The starting design was a nanobody modelled against a DUF4268 domain-containing protein from Flavobacteriales, with all three binding loops resting on a largely acidic face.

Target sequence: MWLEEFKDWIIVNYPILKEDIRQSPREIAKQSIVIDFENDFEIKRFTVWDDFSCVYESIIIETEKINVLKRQEFKSIEELKVIFDYFYNN

Starting nanobody: QVQLVESGGGLVQAGGSLRLSCAASRSNFRLFAMGWYRQAPGKQRELVADIWRHGRTNYADSVKGRFTIARDNAKNTAYLQMNSLKPEDTAVYYCNALILGNRLERLWGQGTQVTVSS

Predicted complex (target, then binder):
Amino acid sequence: MWLEEFKDWIIVNYPILKEDIRQSPREIAKQSIVIDFENDFEIKRFTVWDDFSCVYESIIIETEKINVLKRQEFKSIEELKVIFDYFYNN
Amino acid sequence: QVQLVESGGGLVQAGGSLRLSCAASRSNFRLFAMGWYRQAPGKQRELVADIWRHGRTNYADSVKGRFTIARDNAKNTAYLQMNSLKPEDTAVYYCNALILGNRLERLWGQGTQVTVSS
């Protein structure tokens, strides 16, 4: 399952996040992964579903206001990795 | 549901020390920050100290140099070492955790009385 491949890729490339990956219960038909993290300025969440969609959001720590909230579709795990890399680093 | 279990308060003489502990139940949510607020009778609740998962700390000016906050991420537990206690530190101390559920939320403990006698 490509969602598990993405999770494994996160653990390898972003090992600091390995304890912060939440996965949907196995009995739920629409599977998802949620990854929560922060930097010095923002609290961030990346959500990806097995329907080839993701949502990424960030909240400015100082103001507690939403800075980014976007939904994006992708066609491949390689595209998903690019989306995550950009969100993590920006 | 995340629950915060507090311990360590009590009565102490001025100049003494206390150590507060706050343990969060096992949770699917990242605890972005943990810390303490305090409220004395007739006063507003104020931040005492907090510590972020990545290590950043913040302290109220009134406690800087006397209080030290730490956390153990493996145990989901925060500790507040309170040294050189003064009567004005007397308050109910509330453990707090910051999570992102559907929105950014603060969770609160039940409170622990700290009384500093002169």

In CDR1 (numbering is sequential along each chain), F29 lay against the target's R22, R30 formed salt bridges with its D20 and E38, and F32 covered its D36, F37, E38 and I43. In CDR2, W52 packed against the target's I43 and I61, while R53, H54 and R56 engaged its D20, E38 and D40, respectively. In CDR3, the backbone of L100 and G101 hydrogen-bonded to the target's R45, L100 and L104 met its I59, and R106 paired with its E64.

All structures and binding outcomes were computed, not measured. Each mutation was made in the template, the best nanobody up to that point.

## Mutant 1

F to W at position 32 and R to L at position 106 were predicted to make binding much worse. No reliable pose emerged. Tryptophan may have crowded the target's D36–E38 strand, and leucine could not replace the salt bridge to the target's E64, but their effects were not separated.

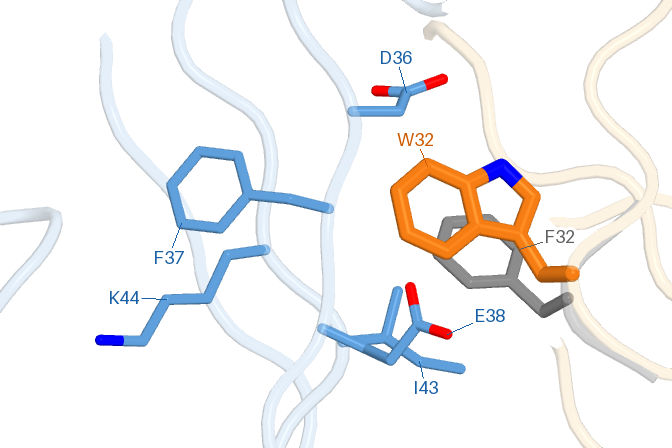
F to W at position 32, overlaid on the template's pose near target D36, F37, E38 and I43, with the old side chain gray, the new orange and the target's residues blue. These views use one predicted model apiece and draw its polar contacts as dashes; the description keeps to bonds found in a majority of the models.

## Mutant 2

For H to R at position 54 with L to Y at position 104, the computed verdict was strongly unfavorable. The complex could not be modelled with confidence. H54 had hydrogen-bonded to the target's E38, and L104 had rested on its I59 and E64. Both replacements were larger, so either may have fitted poorly.

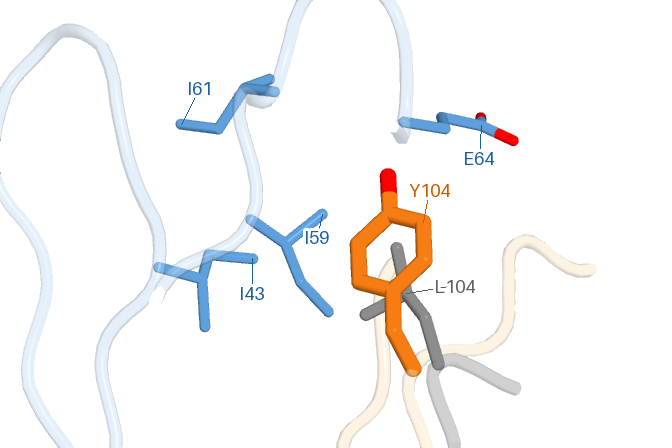
L to Y at position 104, near target I43, I59, I61 and E64.

## Mutant 3

R to G at position 53 gave a far weaker predicted binder than the template. The mutant had no dependable pose. Glycine removed the side chain that paired with the target's D20 and probably loosened CDR2 as well.

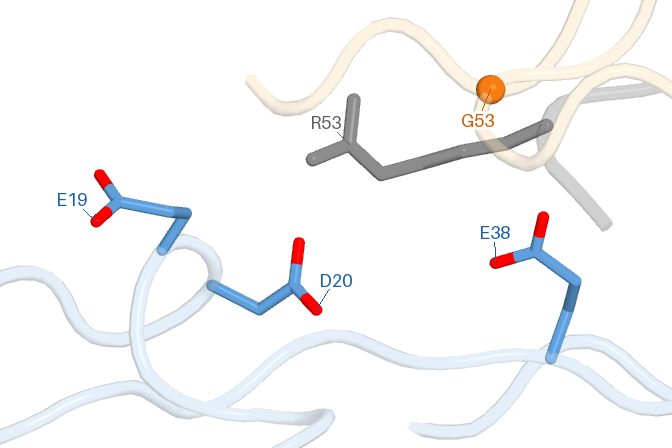
R to G at position 53, near target E19, D20 and E38.

## Mutant 4

L to K at position 98 with L to Y at position 104 amounted to a severe predicted impairment. Placement on the target became uncertain. L98 had only grazed the target's I43, a poor neighbor for a charge, but the tyrosine, shared with mutant 2, could equally have been responsible.

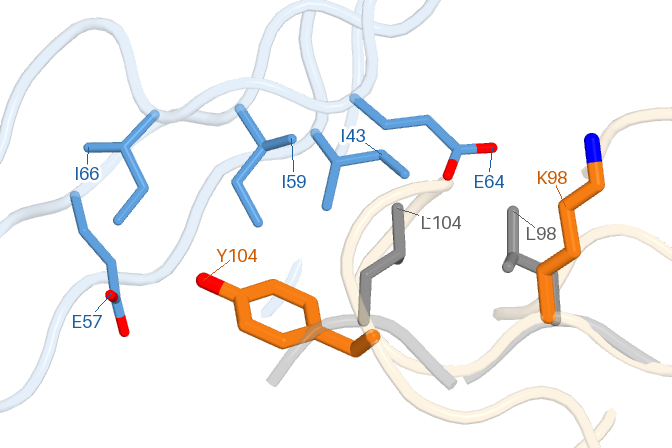
L to K at position 98 and L to Y at position 104, overlaid on the template's pose near target I43, E57, I59 and E64.

## Mutant 5

Modelling indicated that R to N at position 53 with L to I at position 98 weakened the interface. Isoleucine skimmed the target's I43 as leucine had, whereas the short asparagine scarcely reached its D20, the former salt-bridge partner. H54 switched its hydrogen bond from the target's E38 to D20, and R30 lost its hold on the target's F37 and E38. This pattern pointed toward position 53 without isolating it.

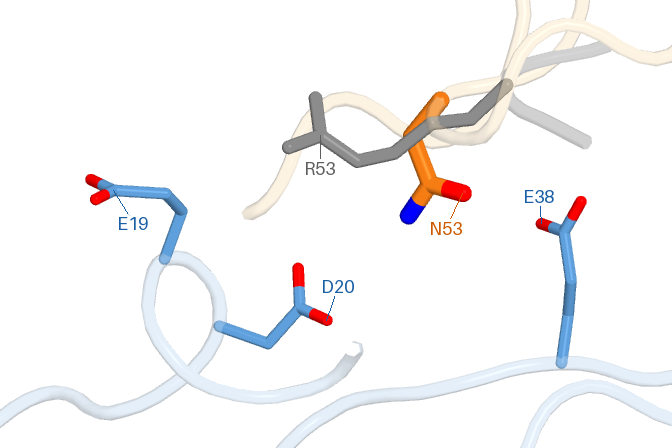
R to N at position 53, near target E19, D20 and E38.

## Mutant 6

With F to Y at position 32 and H to R at position 54, predicted binding was much worse. No trustworthy pose was found. Tyrosine added a hydroxyl to a ring packed against the target's F37 and I43. Arginine suited the charge of the target's E38 but perhaps not the space, and it had now appeared in two poorly rated pairs.

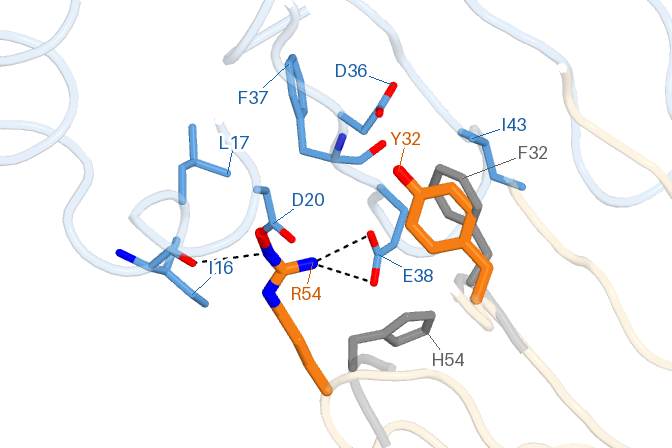
F to Y at position 32 and H to R at position 54, near target I16, D20, F37, E38 and I43.

## Mutant 7

G to R at position 101 was judged favorable for modelled binding. Like glycine, arginine hydrogen-bonded through its backbone to the target's R45, so the contacts did not explain the gain. This mutant became the template.

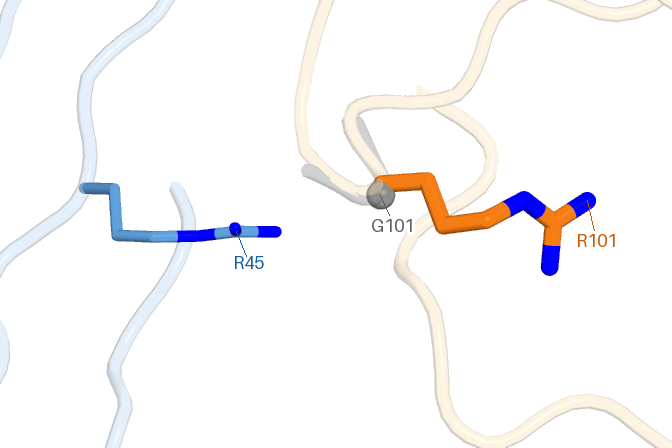
G to R at position 101, beside target R45.

## Mutant 8

F to N at position 29 produced a far weaker predicted binder than the template. Asparagine still touched the target's R22, but the salt bridge to the target's E38 passed from R30 to R53. The aromatic ring may have offered a better surface to R22 or helped hold CDR1 in shape.

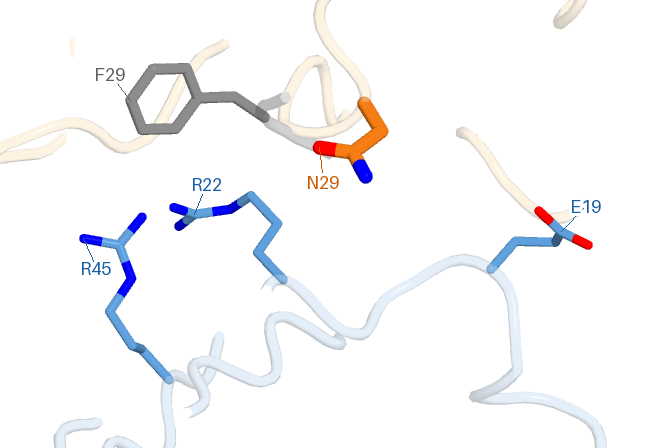
F to N at position 29, near target E19, R22 and R45.

## Mutant 9

H to M at position 54 with R to E at position 101 registered as a predicted improvement. Methionine gave up histidine's side-chain hydrogen bonds to the target's E38 and D40, kept the packing and backbone bond to E38, and reached the target's I16. R53 gained a backbone bond to E38, while R56 lost its bond to the backbone of D40.

E101 retained the backbone bond to the target's R45. The new nonpolar contact or a better charge match near R45 could have helped, and both mutations entered the template.

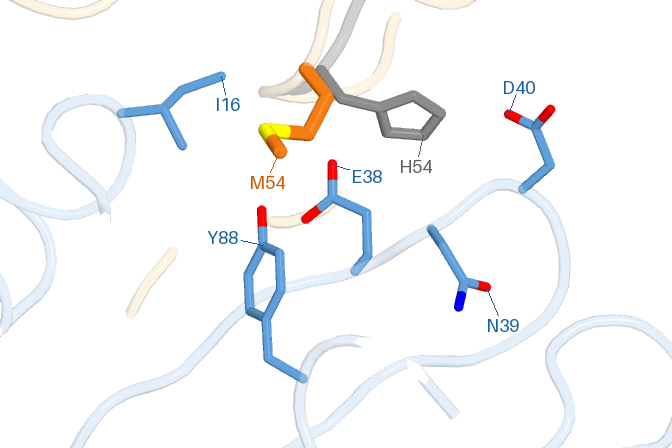
H to M at position 54, near target I16, E38, D40 and Y88.

## Mutant 10

In the model, R to Y at position 30 left the interface about as strong as before. Arginine's salt bridges to the target's D20 and E38 gave way to packing on D20, D36 and E38 and a hydrogen bond to E38, apparently an even exchange. Contact with the target's F37 passed from F32 to M54. The template kept R30.

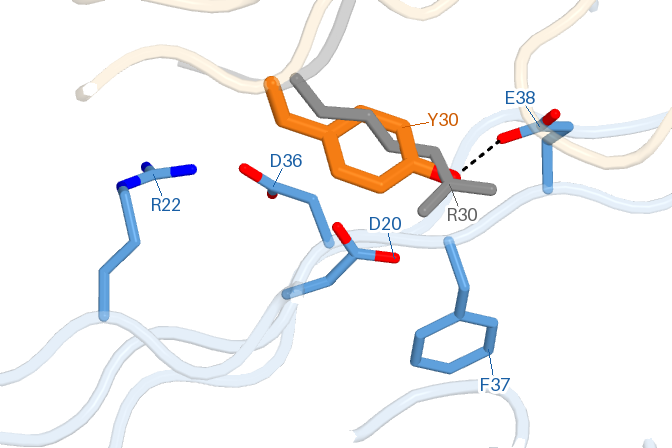
R to Y at position 30, near target D20, D36, F37 and E38.

## Mutant 11

R to P at position 30 with R to S at position 53 made predicted binding much worse. The pose became unreliable. Both salt bridges to the target's D20 were removed, and neither small replacement was likely to cover that surface. Proline may also have distorted CDR1.

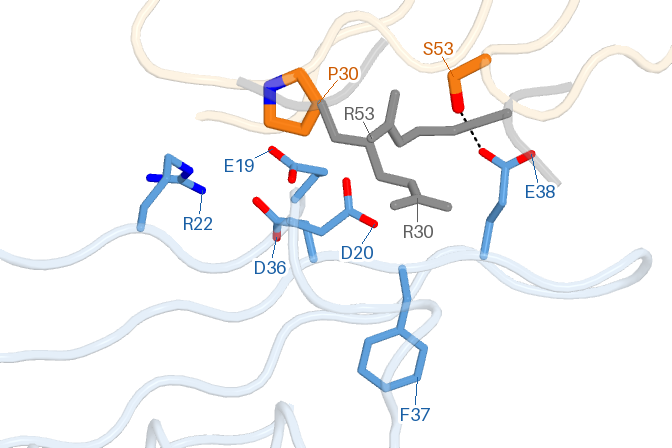
R to P at position 30 and R to S at position 53, near target D20, D36 and E38.

## Mutant 12

The computed assessment of F to I at position 32 with M to W at position 54 was strongly unfavorable. The nanobody could not be placed with confidence. Isoleucine lacked the flat ring that had covered the target's D36–E38 strand, and tryptophan may have been too bulky between the target's I16 and E38. Either could have accounted for the loss.

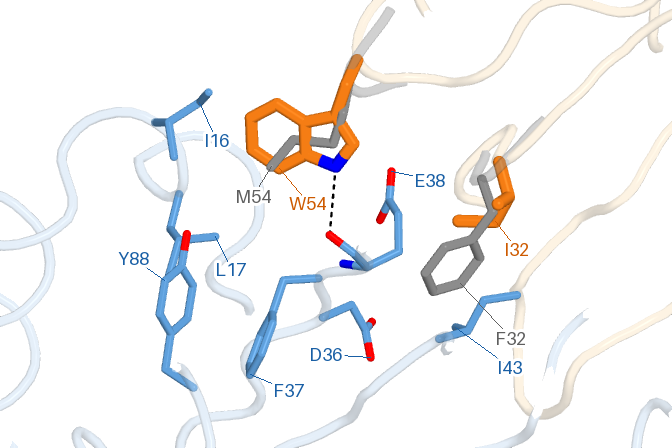
F to I at position 32 and M to W at position 54, near target I16, F37, E38 and I43.

## Mutant 13

N to G at position 28 with R to L at position 30 yielded a far weaker predicted binder than the template. No convincing pose resulted. N28 had made a backbone hydrogen bond to the target's R22, which a more flexible glycine might have held less well. Unlike arginine or tyrosine, leucine offered no hydrogen-bond donor to the target's E38.

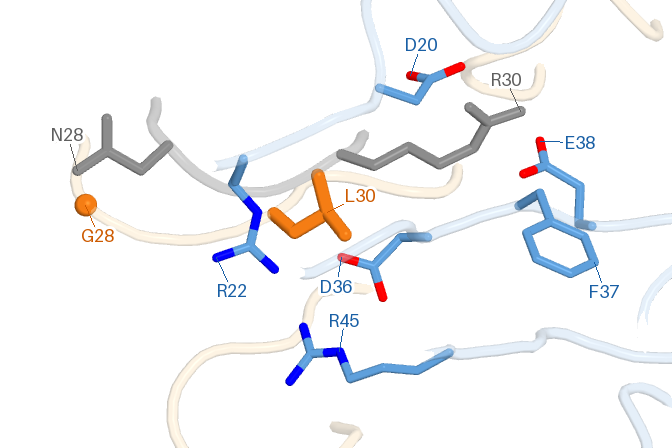
N to G at position 28 and R to L at position 30, near target D20, R22, D36 and E38.

## Mutant 14

R to Y at position 30 with R to H at position 53 came out as a predicted improvement. Y30 packed on the target's D20, D36 and F37 and hydrogen-bonded to its E38. H53 exchanged the salt bridge to D20 for a hydrogen bond and packing, keeping the backbone bond to E38. M54 gained contact with the target's F37, and N28 lost its bond to the target's R22.

Since tyrosine alone had been neutral in this template, histidine appeared to make the difference, at least alongside Y30. Both were carried forward.

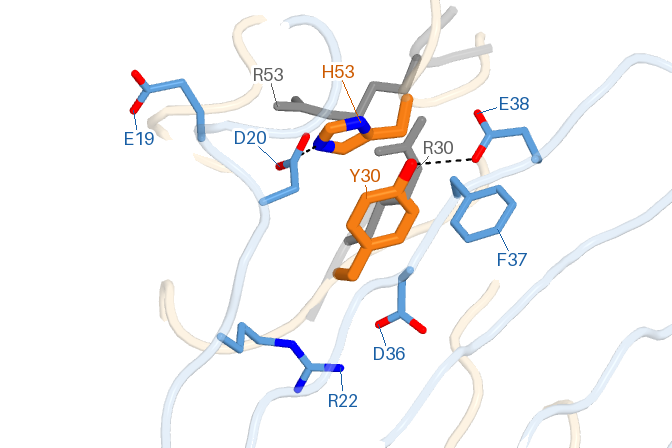
R to Y at position 30 and R to H at position 53, near target D20, D36, F37 and E38.

## Mutant 15

According to the model, L to V at position 104 with R to N at position 106 greatly weakened the interface. The pose was left in doubt. Both side chains were shortened, which plausibly cost leucine's packing on the target's I43, I59 and E64 as well as arginine's salt bridge to E64.

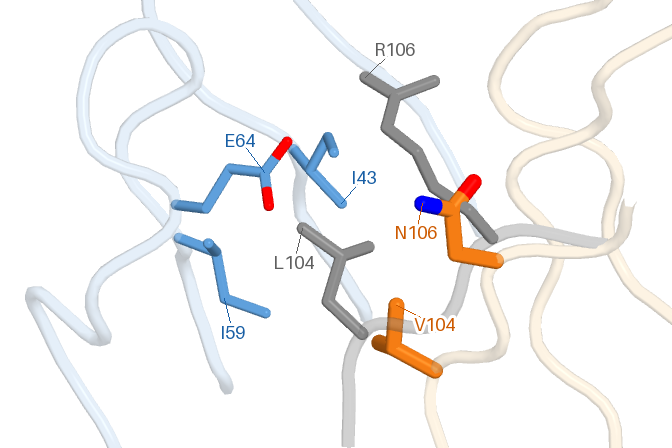
L to V at position 104 and R to N at position 106, overlaid on the template's pose near target I43, I59 and E64.

## Mutant 16

R to Q at position 106 left predicted binding much worse. Although glutamine is long and polar, no credible pose remained. This single mutation suggested that the charge pair with the target's E64 mattered, and its loss might have sufficed to explain mutants 1 and 15.

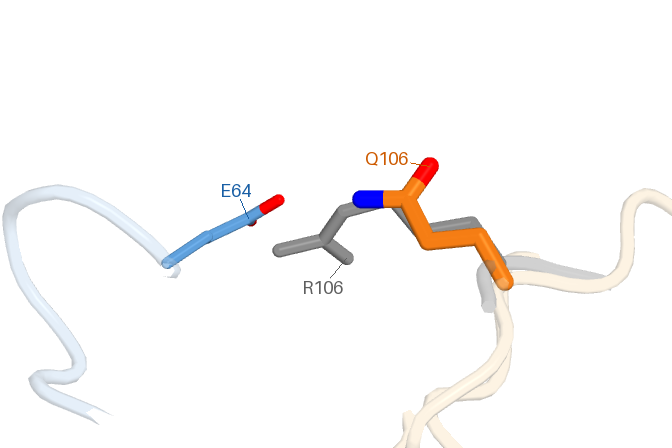
R to Q at position 106, overlaid on the template's pose beside target E64.

## Mutant 17

W to G at position 52 was rated strongly unfavorable for predicted binding. The model offered no firm placement. Tryptophan had spanned the target's E38, I43 and I61, and removing it probably stripped away a central hydrophobic contact.

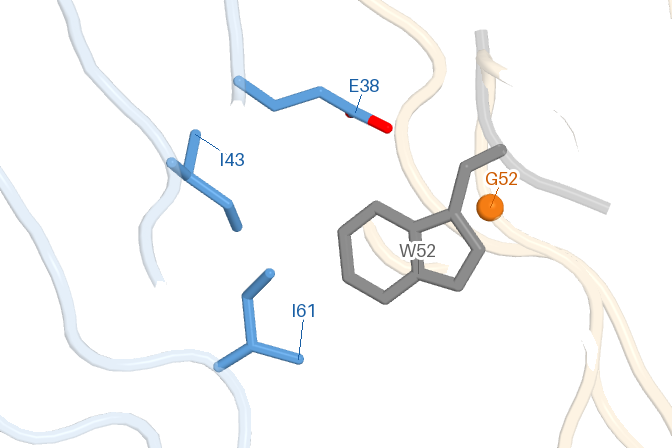
W to G at position 52, near target E38, I43 and I61.

## Mutant 18

W to P at position 52 with R to H at position 56 gave a far weaker predicted binder than the template. The pose was again uncertain. Proline could hardly cover the target's I43 and I61, and the shorter, mostly neutral histidine was unlikely to preserve the salt bridge to its D40. Given mutant 17, losing tryptophan may have been enough.

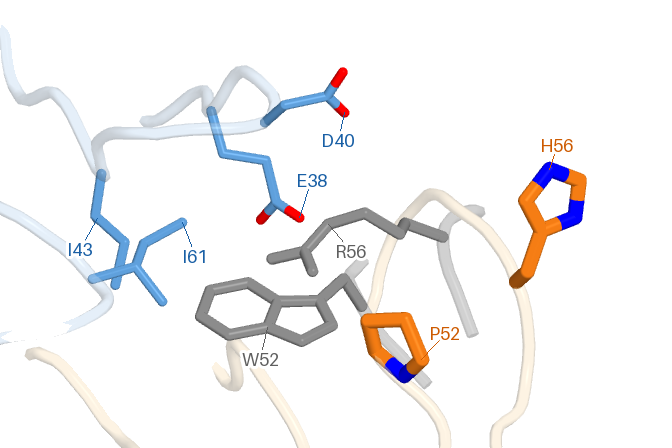
W to P at position 52 and R to H at position 56, near target E38, D40, I43 and I61.

## The final design

Mutant 14 was the best overall, with a confidently modelled interface and far better predicted binding than the start. It carried Y30, H53, M54 and E101.

Final nanobody: QVQLVESGGGLVQAGGSLRLSCAASRSNFYLFAMGWYRQAPGKQRELVADIWHMGRTNYADSVKGRFTIARDNAKNTAYLQMNSLKPEDTAVYYCNALILENRLERLWGQGTQVTVSS

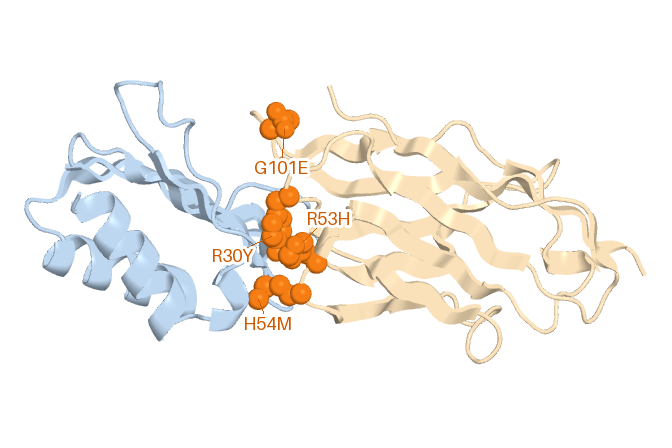
The final complex, with the target pale blue, the nanobody pale orange and the side chains that differ from the start as orange spheres.

The predictions favored a hydrophobic center, with W52, F32, L100 and L104 covering the target's I43, I59 and I61. They also favored F29 in CDR1 and a positive R106 opposite the target's E64. R56 remained paired with the target's D40, though it was never tested alone.

Around the target's D20 and E38, positive charge was not essential. Rings that both packed and hydrogen-bonded, Y30 and H53, did best together, beside a flexible M54 reaching the target's I16 and F37. Position 101 accepted either charge near the target's R45.

The predictions argued against stripping the side chain at 52 or 53, losing the ring at 29, or neutralizing 106. Replacing F32 or L104, or putting arginine or tryptophan at 54, also fared badly, although these were tested only in pairs.